# Side-chain swaps in a nanobody against an FAD-dependent oxidoreductase

The target, an FAD-dependent oxidoreductase sequence from Propionibacteriaceae: MTSKHFEAIIIGGGQAGLATAYYLLRAGVDTLVLDDQEDAGGAWRHVWPSMTLFSTAEFSSLPGKPMPAYEGFPPSDHVIDYLADYEQRYRIPVERPVHVDRVERVDGGYRLHAGDRSWTAPHVVAATGT

The starting nanobody, numbered sequentially along its chain: DVQLVESGGGLVQPGGSLRLSCAASESIFEFNVLAWYRQGPGEQRELVAVIISESLPLYADSVKGRFTISRDNAKNMVYLLMSNLRPEDTAVYYCNRIDEEPWGQGTQVTVSS

The predicted pose of the binder on its target:
Amino acid sequence: MTSKHFEAIIIGGGQAGLATAYYLLRAGVDTLVLDDQEDAGGAWRHVWPSMTLFSTAEFSSLPGKPMPAYEGFPPSDHVIDYLADYEQRYRIPVERPVHVDRVERVDGGYRLHAGDRSWTAPHVVAATGT
Amino acid sequence: DVQLVESGGGLVQPGGSLRLSCAASESIFEFNVLAWYRQGPGEQRELVAVIISESLPLYADSVKGRFTISRDNAKNMVYLLMSNLRPEDTAVYYCNRIDEEPWGQGTQVTVSS
């Protein structure tokens, strides 16, 4: 069987997606994150090595787990490591790589497609950003 | 950038009610996650409520049962209905997409006898 059902499905495993998953899981919502990247880190895996956050580590934290301290503005590697640790700390279910290519409305919610695989959920979150 | 403008704050007695509104400058995409935050005097901004879709609200423990978040995607609006207000609910309330910047000016809620 190729169809799996969850209460909520989040498309994107970056900062917004993981923050959303944190709140949903804490509320007892059966949640899955579908991320099209090979590994944790979201869009930060594809920036130039010299790219940094525009805020300090102190002000860049996701809920529940502070970003580890960094002198100055954190580089991409610091952010990638933090996001990977965050997924593990909160046991966020992530399927990766999954590129959702179609979302169709169905009775009671949505069906998400990635090639031959599909999932259903009444609630869908788009956290892919740009 | 989407601009989110908060309104509806004011001075209210304990036990009272207020309805906060948040108007978006652009269409709200159905799958965006929207939230109300608040920042009390000398405190850090904290999450109050999250609305995942028109039918999935989540609340901080401190407001559960008293506050109701809702959204009307067709009208580009998010609402926070606050009931049975307490002095500790005094804060500037902000509406934003989850984990996003920038922040608007917020709307002041003061609960005082």

All structures and outcomes here are computed from models of the binding interface, not measured.

## F29I/L58E

The binder's F29, in CDR1, rests on target A126, and its L58, in CDR2, lies against target Y23 and L24. The predicted outcome is a large loss of affinity. The variant has no reliable pose. Placing a carboxylate against hydrophobic helix residues is a plausible cost, though neither swap is tested alone.

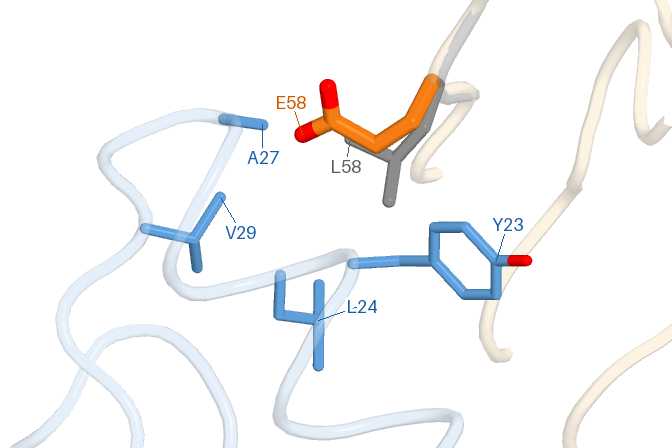
L58E overlaid on the earlier pose, with the old side chain gray, the new one orange, and target Y23, L24, A27 and V29 blue. These views use one predicted model apiece and draw its polar contacts as dashes; the text goes by what most predictions agree on, which may be fewer bonds.

## I98R

In CDR3, the binder's I98 contacts target Y23. Modelling places I98R far below the running best. No dependable complex emerges, which suggests that a long, charged side chain replaces this nonpolar contact poorly in the starting design.

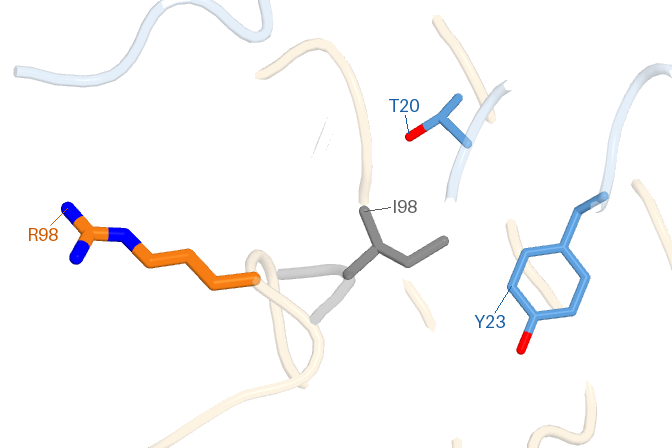
I98R overlaid on the earlier pose, beside target T20 and Y23.

## F31V/S53P

The binder's F31, in CDR1, nestles among target V103, Y110, V124, V125 and A126, with a backbone-to-backbone hydrogen bond to the last. Its S53, in CDR2, hydrogen-bonds to target H123. The pair sharply lowers predicted affinity, leaving the binder's placement uncertain. Valine probably cannot fill the ring's space, and proline has no hydroxyl to offer the histidine.

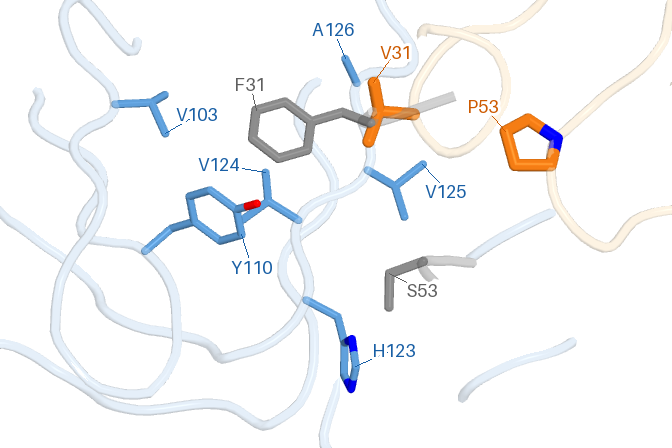
F31V/S53P with target V103, Y110 and H123 through A126.

## F31L/I98T

These swaps replace the binder's ring near target Y110 and its isoleucine on target Y23. When they are introduced, the modelled complex is much weaker and has no settled geometry. Shrinking two separate hydrophobic contacts may leave too little to hold the binder in place.

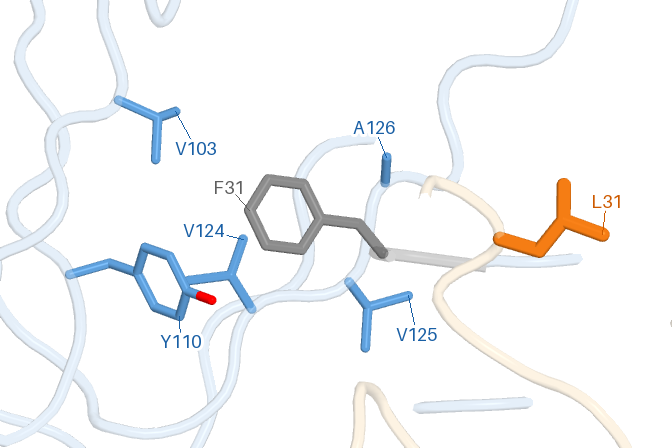
F31L overlaid on the earlier pose, among target V103, Y110 and V124 through A126.

## F29L/F31L/N32G/I98V

The binder's F29 and F31 both contact target A126, which its N32 only grazes, while its I98 meets target Y23. Predicted binding deteriorates greatly, and the starting design remains the running best. No new contacts can be trusted, but losing two rings and adding a flexible glycine could loosen CDR1.

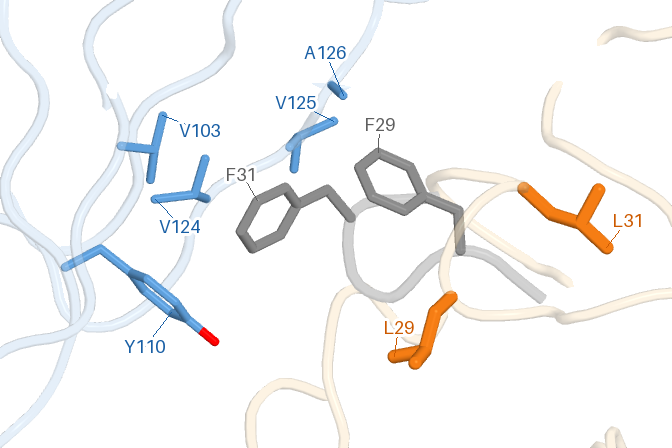
F31L and F29L overlaid on the earlier pose, near target V103, Y110 and A126.

## S55R

The binder's S55, in CDR2, just brushes target H123. The prediction is essentially no change in affinity, so serine stays. Arginine does lie against the histidine, but the added contact may only repay the cost of ordering a flexible side chain.

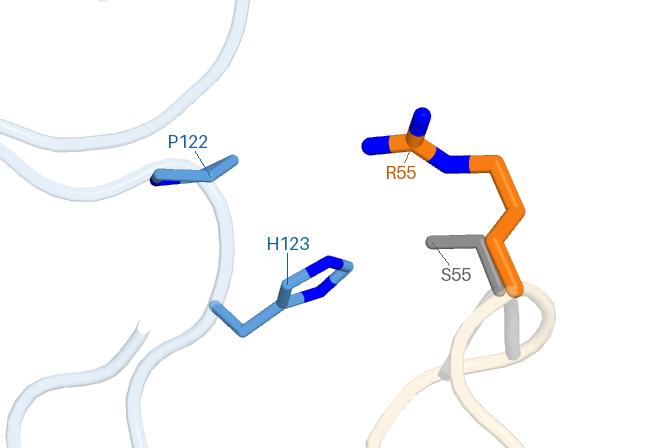
S55R beside target P122 and H123.

## I52V

The binder's I52, also in CDR2, presses on target L24. The computed result puts I52V above the running best, and it is carried forward. Valine, one carbon smaller, makes only light contact with target L24, H123 and V125. The contacts do not explain the gain, although relief of crowding is possible.

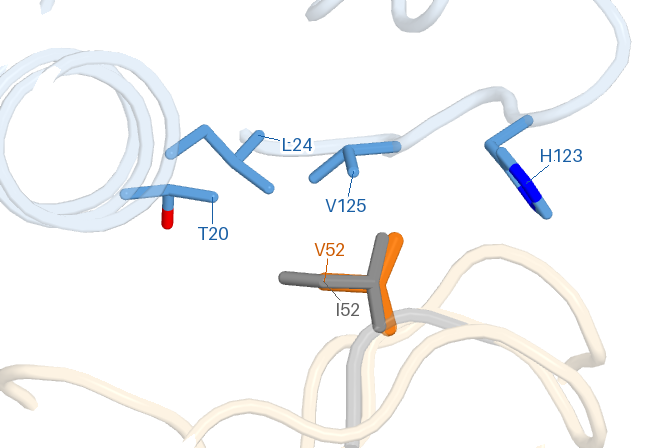
I52V among target T20, L24, H123 and V125.

## L58V/D99L

The binder's L58 lies on target Y23 and L24, and its D99, in CDR3, on target A19. Together the swaps raise predicted affinity, and both join the running best.

Binder V58 now meets target A27, and binder L99 covers target Q15 and A19. Elsewhere, binder V50 gains target Y23, and binder V52 settles against target L24 and V125. Leucine probably suits the alanine's nonpolar surface better than aspartate does, and a smaller residue 58 may let CDR2 sit closer. Their shares of the gain cannot be separated.

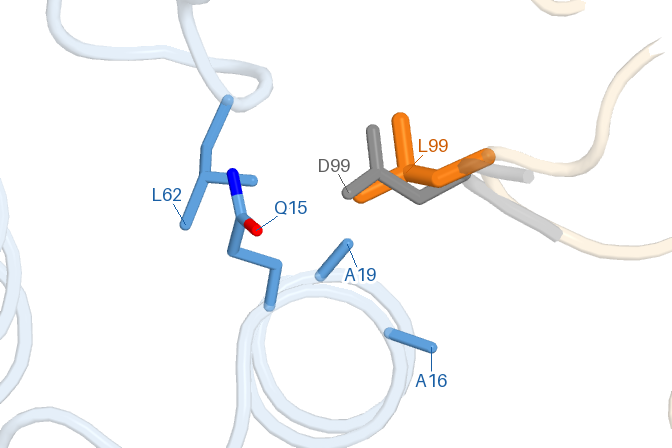
D99L with target Q15, A16, A19 and L62.

## F31L/S55E

The binder's F31 occupies its hydrophobic site on the target's strands, while its S55 skims target H123. With both swaps, the complex is predicted to be weaker.

Binder L31 keeps target Y110, V124, A126 and the backbone hydrogen bond, but loses target V103 and V125. Binder E55 stays marginal. Contacts gained by binder F29 and I98 apparently fail to compensate, and binder V50 leaves target Y23. An underfilled site at position 31 is a likely cause.

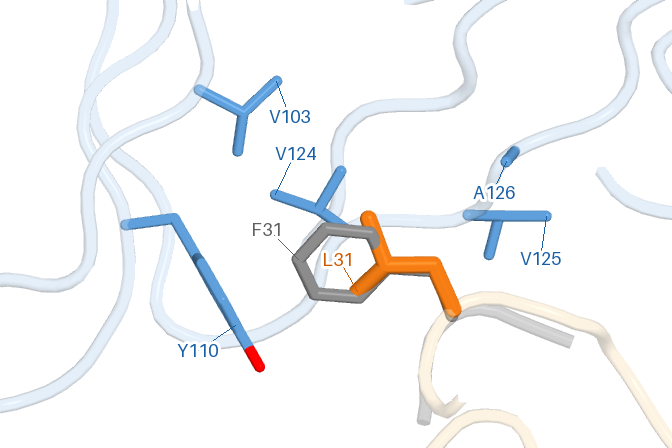
F31L among target V103, Y110 and V124 through A126.

## V52I/S55R/I98L/L99G

In the binder's CDR2, V52 contacts target L24, H123 and V125, and S55 grazes target H123. In its CDR3, I98 meets target Y23, and L99 meets target Q15 and A19. Computed binding falls steeply.

Binder G99 has no stable contact, binder L98 shifts to target A16 and T20, and binder V50 loses target Y23. Binder I52 gives up target H123, which binder R55 scarcely reaches. Reduced packing along the target helix probably contributes, as may undoing the favorable I52V.

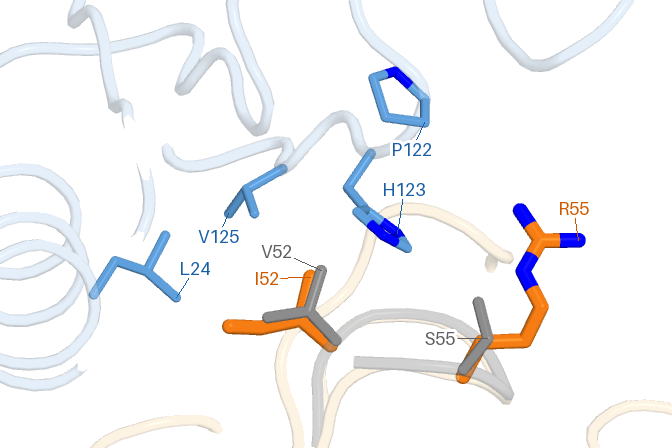
V52I and S55R with target L24, P122, H123 and V125.

## F31G/N32G/V52M/L99R

The binder's F31 and, faintly, N32 touch target A126. Its V52 sits between target L24 and V125, and its L99 on target Q15 and A19. The predicted outcome is a severe loss of affinity, with no credible pose. Adjacent glycines would remove the aromatic anchor and slacken the loop, while methionine and arginine may fit their sites poorly.

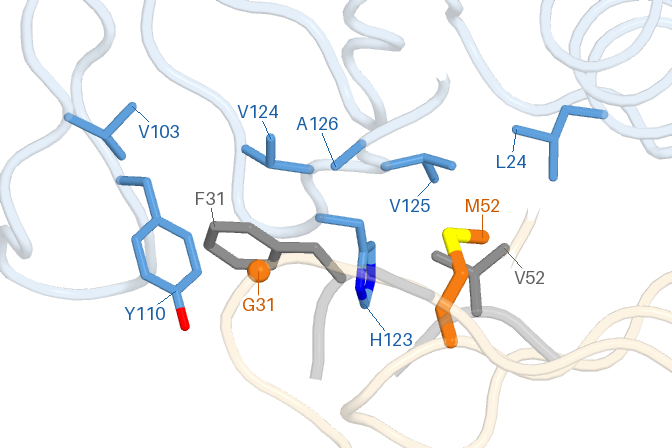
F31G and V52M with target L24, V103, Y110 and H123 through A126.

## F31L

The binder's F31 spans target V103, Y110 and V124 through A126. Modelling ranks this single swap below the running best. Leucine retains the backbone hydrogen bond and its packing with target Y110 and V124, but loses the rest, while binder V58 picks up target Y23. Hydrophobicity alone seems insufficient here: the broad, flat ring reaches more of the site.

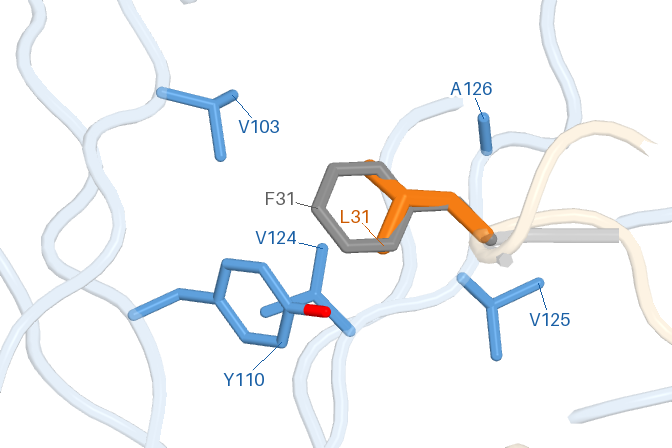
The single swap F31L among target V103, Y110 and V124 through A126.

## I98R with I52V/L58V/D99L in place

The binder's I98 still lies against target Y23. Swapping it for arginine greatly lowers expected affinity. Binder R98 only skims target A16, G129 and T130. Binder L99 trades target Q15 for T20 and Y23, and binder V50 loses that tyrosine. Arginine appears to sacrifice packing without finding polar partners.

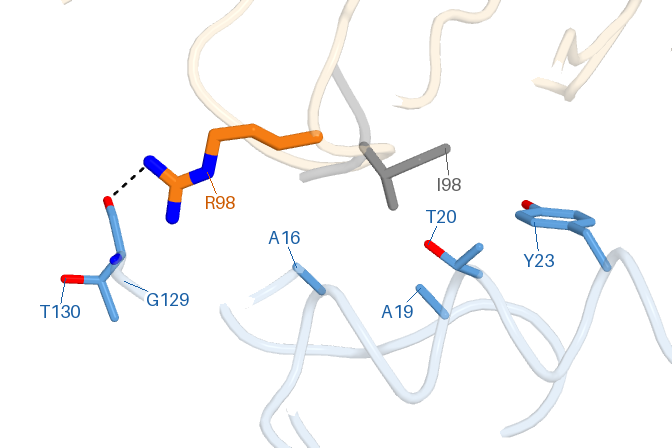
I98R with target A16, A19, T20, Y23, G129 and T130.

## N32E/L34M/S53D/I98R

The binder's N32 grazes target A126, and its L34, in CDR1, makes no consistent contact. Its S53 hydrogen-bonds to target H123, and its I98 rests on target Y23. With all four swaps, the modelled complex is tighter, and this variant becomes the running best.

Binder R98 now hydrogen-bonds to the backbone of target A126 and T128 and lies against target A127. Binder L99 again trades target Q15 for T20 and Y23. Binder D53 keeps the histidine bond, while binder E32 and M34 add no contacts. Binder F31 loses target V125, and binder V50 loses target Y23.

Backbone carbonyls are good partners for arginine, which may explain the gain. Since I98R alone fares badly, one or more companion swaps presumably help it reach them or contribute independently. The contacts do not reveal which.

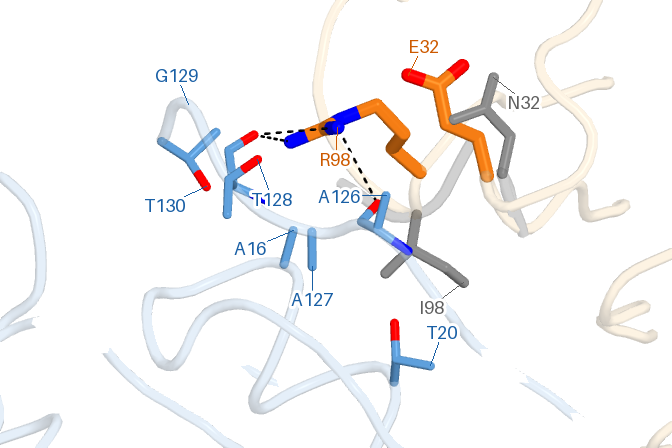
I98R and N32E with target A16, T20 and A126 through T130.

## F29A/F31W/L56E/R98Q

The binder's F29 and F31 share target A126, its L56 in CDR2 contacts target V29 and H123, and its R98 holds the target backbone. Predicted binding worsens drastically, and no pose is convincing. Tryptophan may be too bulky, alanine too small, glutamate too polar or glutamine too short, but none can be singled out.

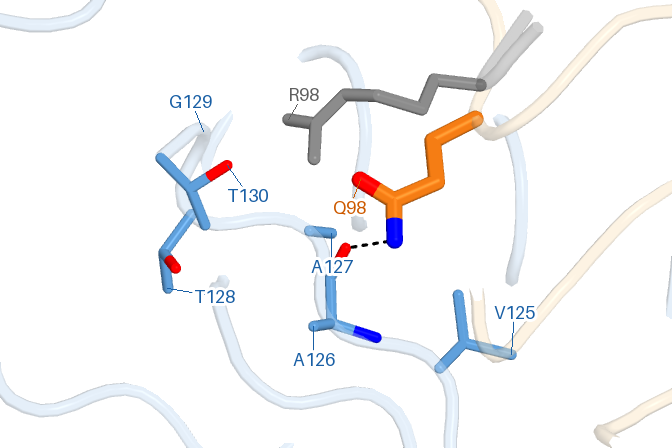
R98Q beside target V125 through T130.

## E30D/F31E/D53Q/E100H

The binder's E30 forms a salt bridge with target R105 and a hydrogen bond to target Y110, next to the binder's F31 anchor. Its D53 bonds to target H123, and its E100 brushes target A16. The predicted outcome is a large loss of affinity, so the running best stands. The pose is unresolved. A charge in the hydrophobic site of residue 31 is a likely penalty, and shortening residue 30 could strain the salt bridge.

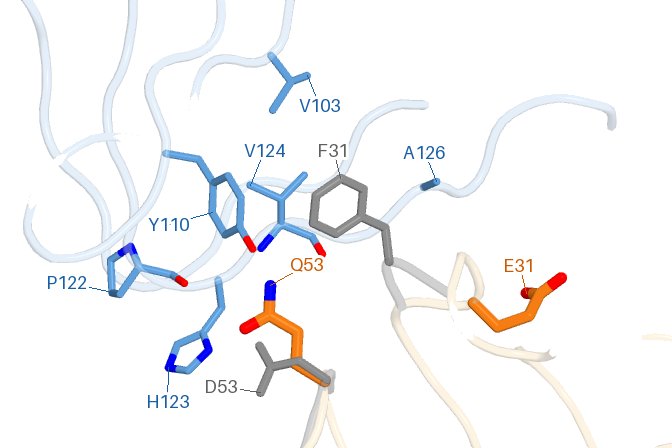
F31E and D53Q overlaid on the earlier pose, near target V103, Y110, H123, V124 and A126.

## The final design and what the target favors

The overall best carries N32E/L34M/I52V/S53D/L58V/I98R/D99L and is predicted to bind far better than the start: DVQLVESGGGLVQPGGSLRLSCAASESIFEFEVMAWYRQGPGEQRELVAVIVDESLPVYADSVKGRFTISRDNAKNMVYLLMSNLRPEDTAVYYCNRRLEEPWGQGTQVTVSS

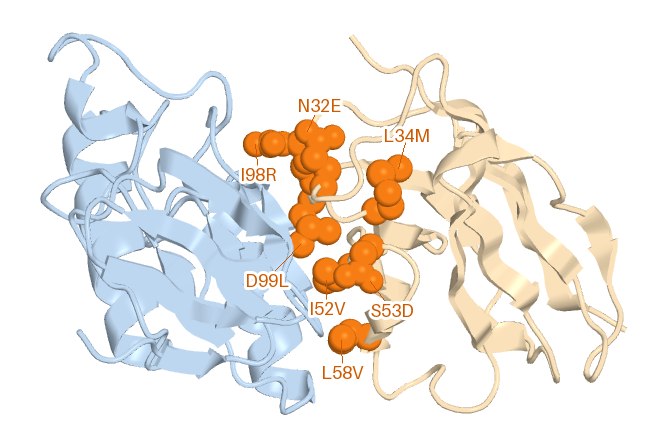
The final complex, with the target pale blue, the binder pale orange and side chains that differ from the start as orange spheres.

On the target's strands, the predictions favor phenylalanine at binder position 31, packed among target V103, Y110, V124 and A126 and backbone-bonded to the last. Binder F29, V33 and L56 add nonpolar contacts. Binder E30 pairs with target R105, and serine or aspartate at binder position 53 bonds to target H123.

Along the target helix, they favor compact valines at binder positions 52 and 58 and leucine at 99, the last two tested together. The unchanged framework contributes too, with binder L47 on target Y23 and binder D61 forming a salt bridge with target R26.

Binder position 98 depends on context. Isoleucine suits target Y23, whereas arginine is favored only alongside N32E/L34M/S53D, where it reaches the backbone of target A126 and T128.

The predictions argue against introducing that arginine alone or replacing binder F31, even with leucine. More tentatively, because these came with other swaps, they disfavor glycine at binder positions 32 and 99, loss of the ring at 29, and glutamate at the hydrophobic contacts 56 and 58.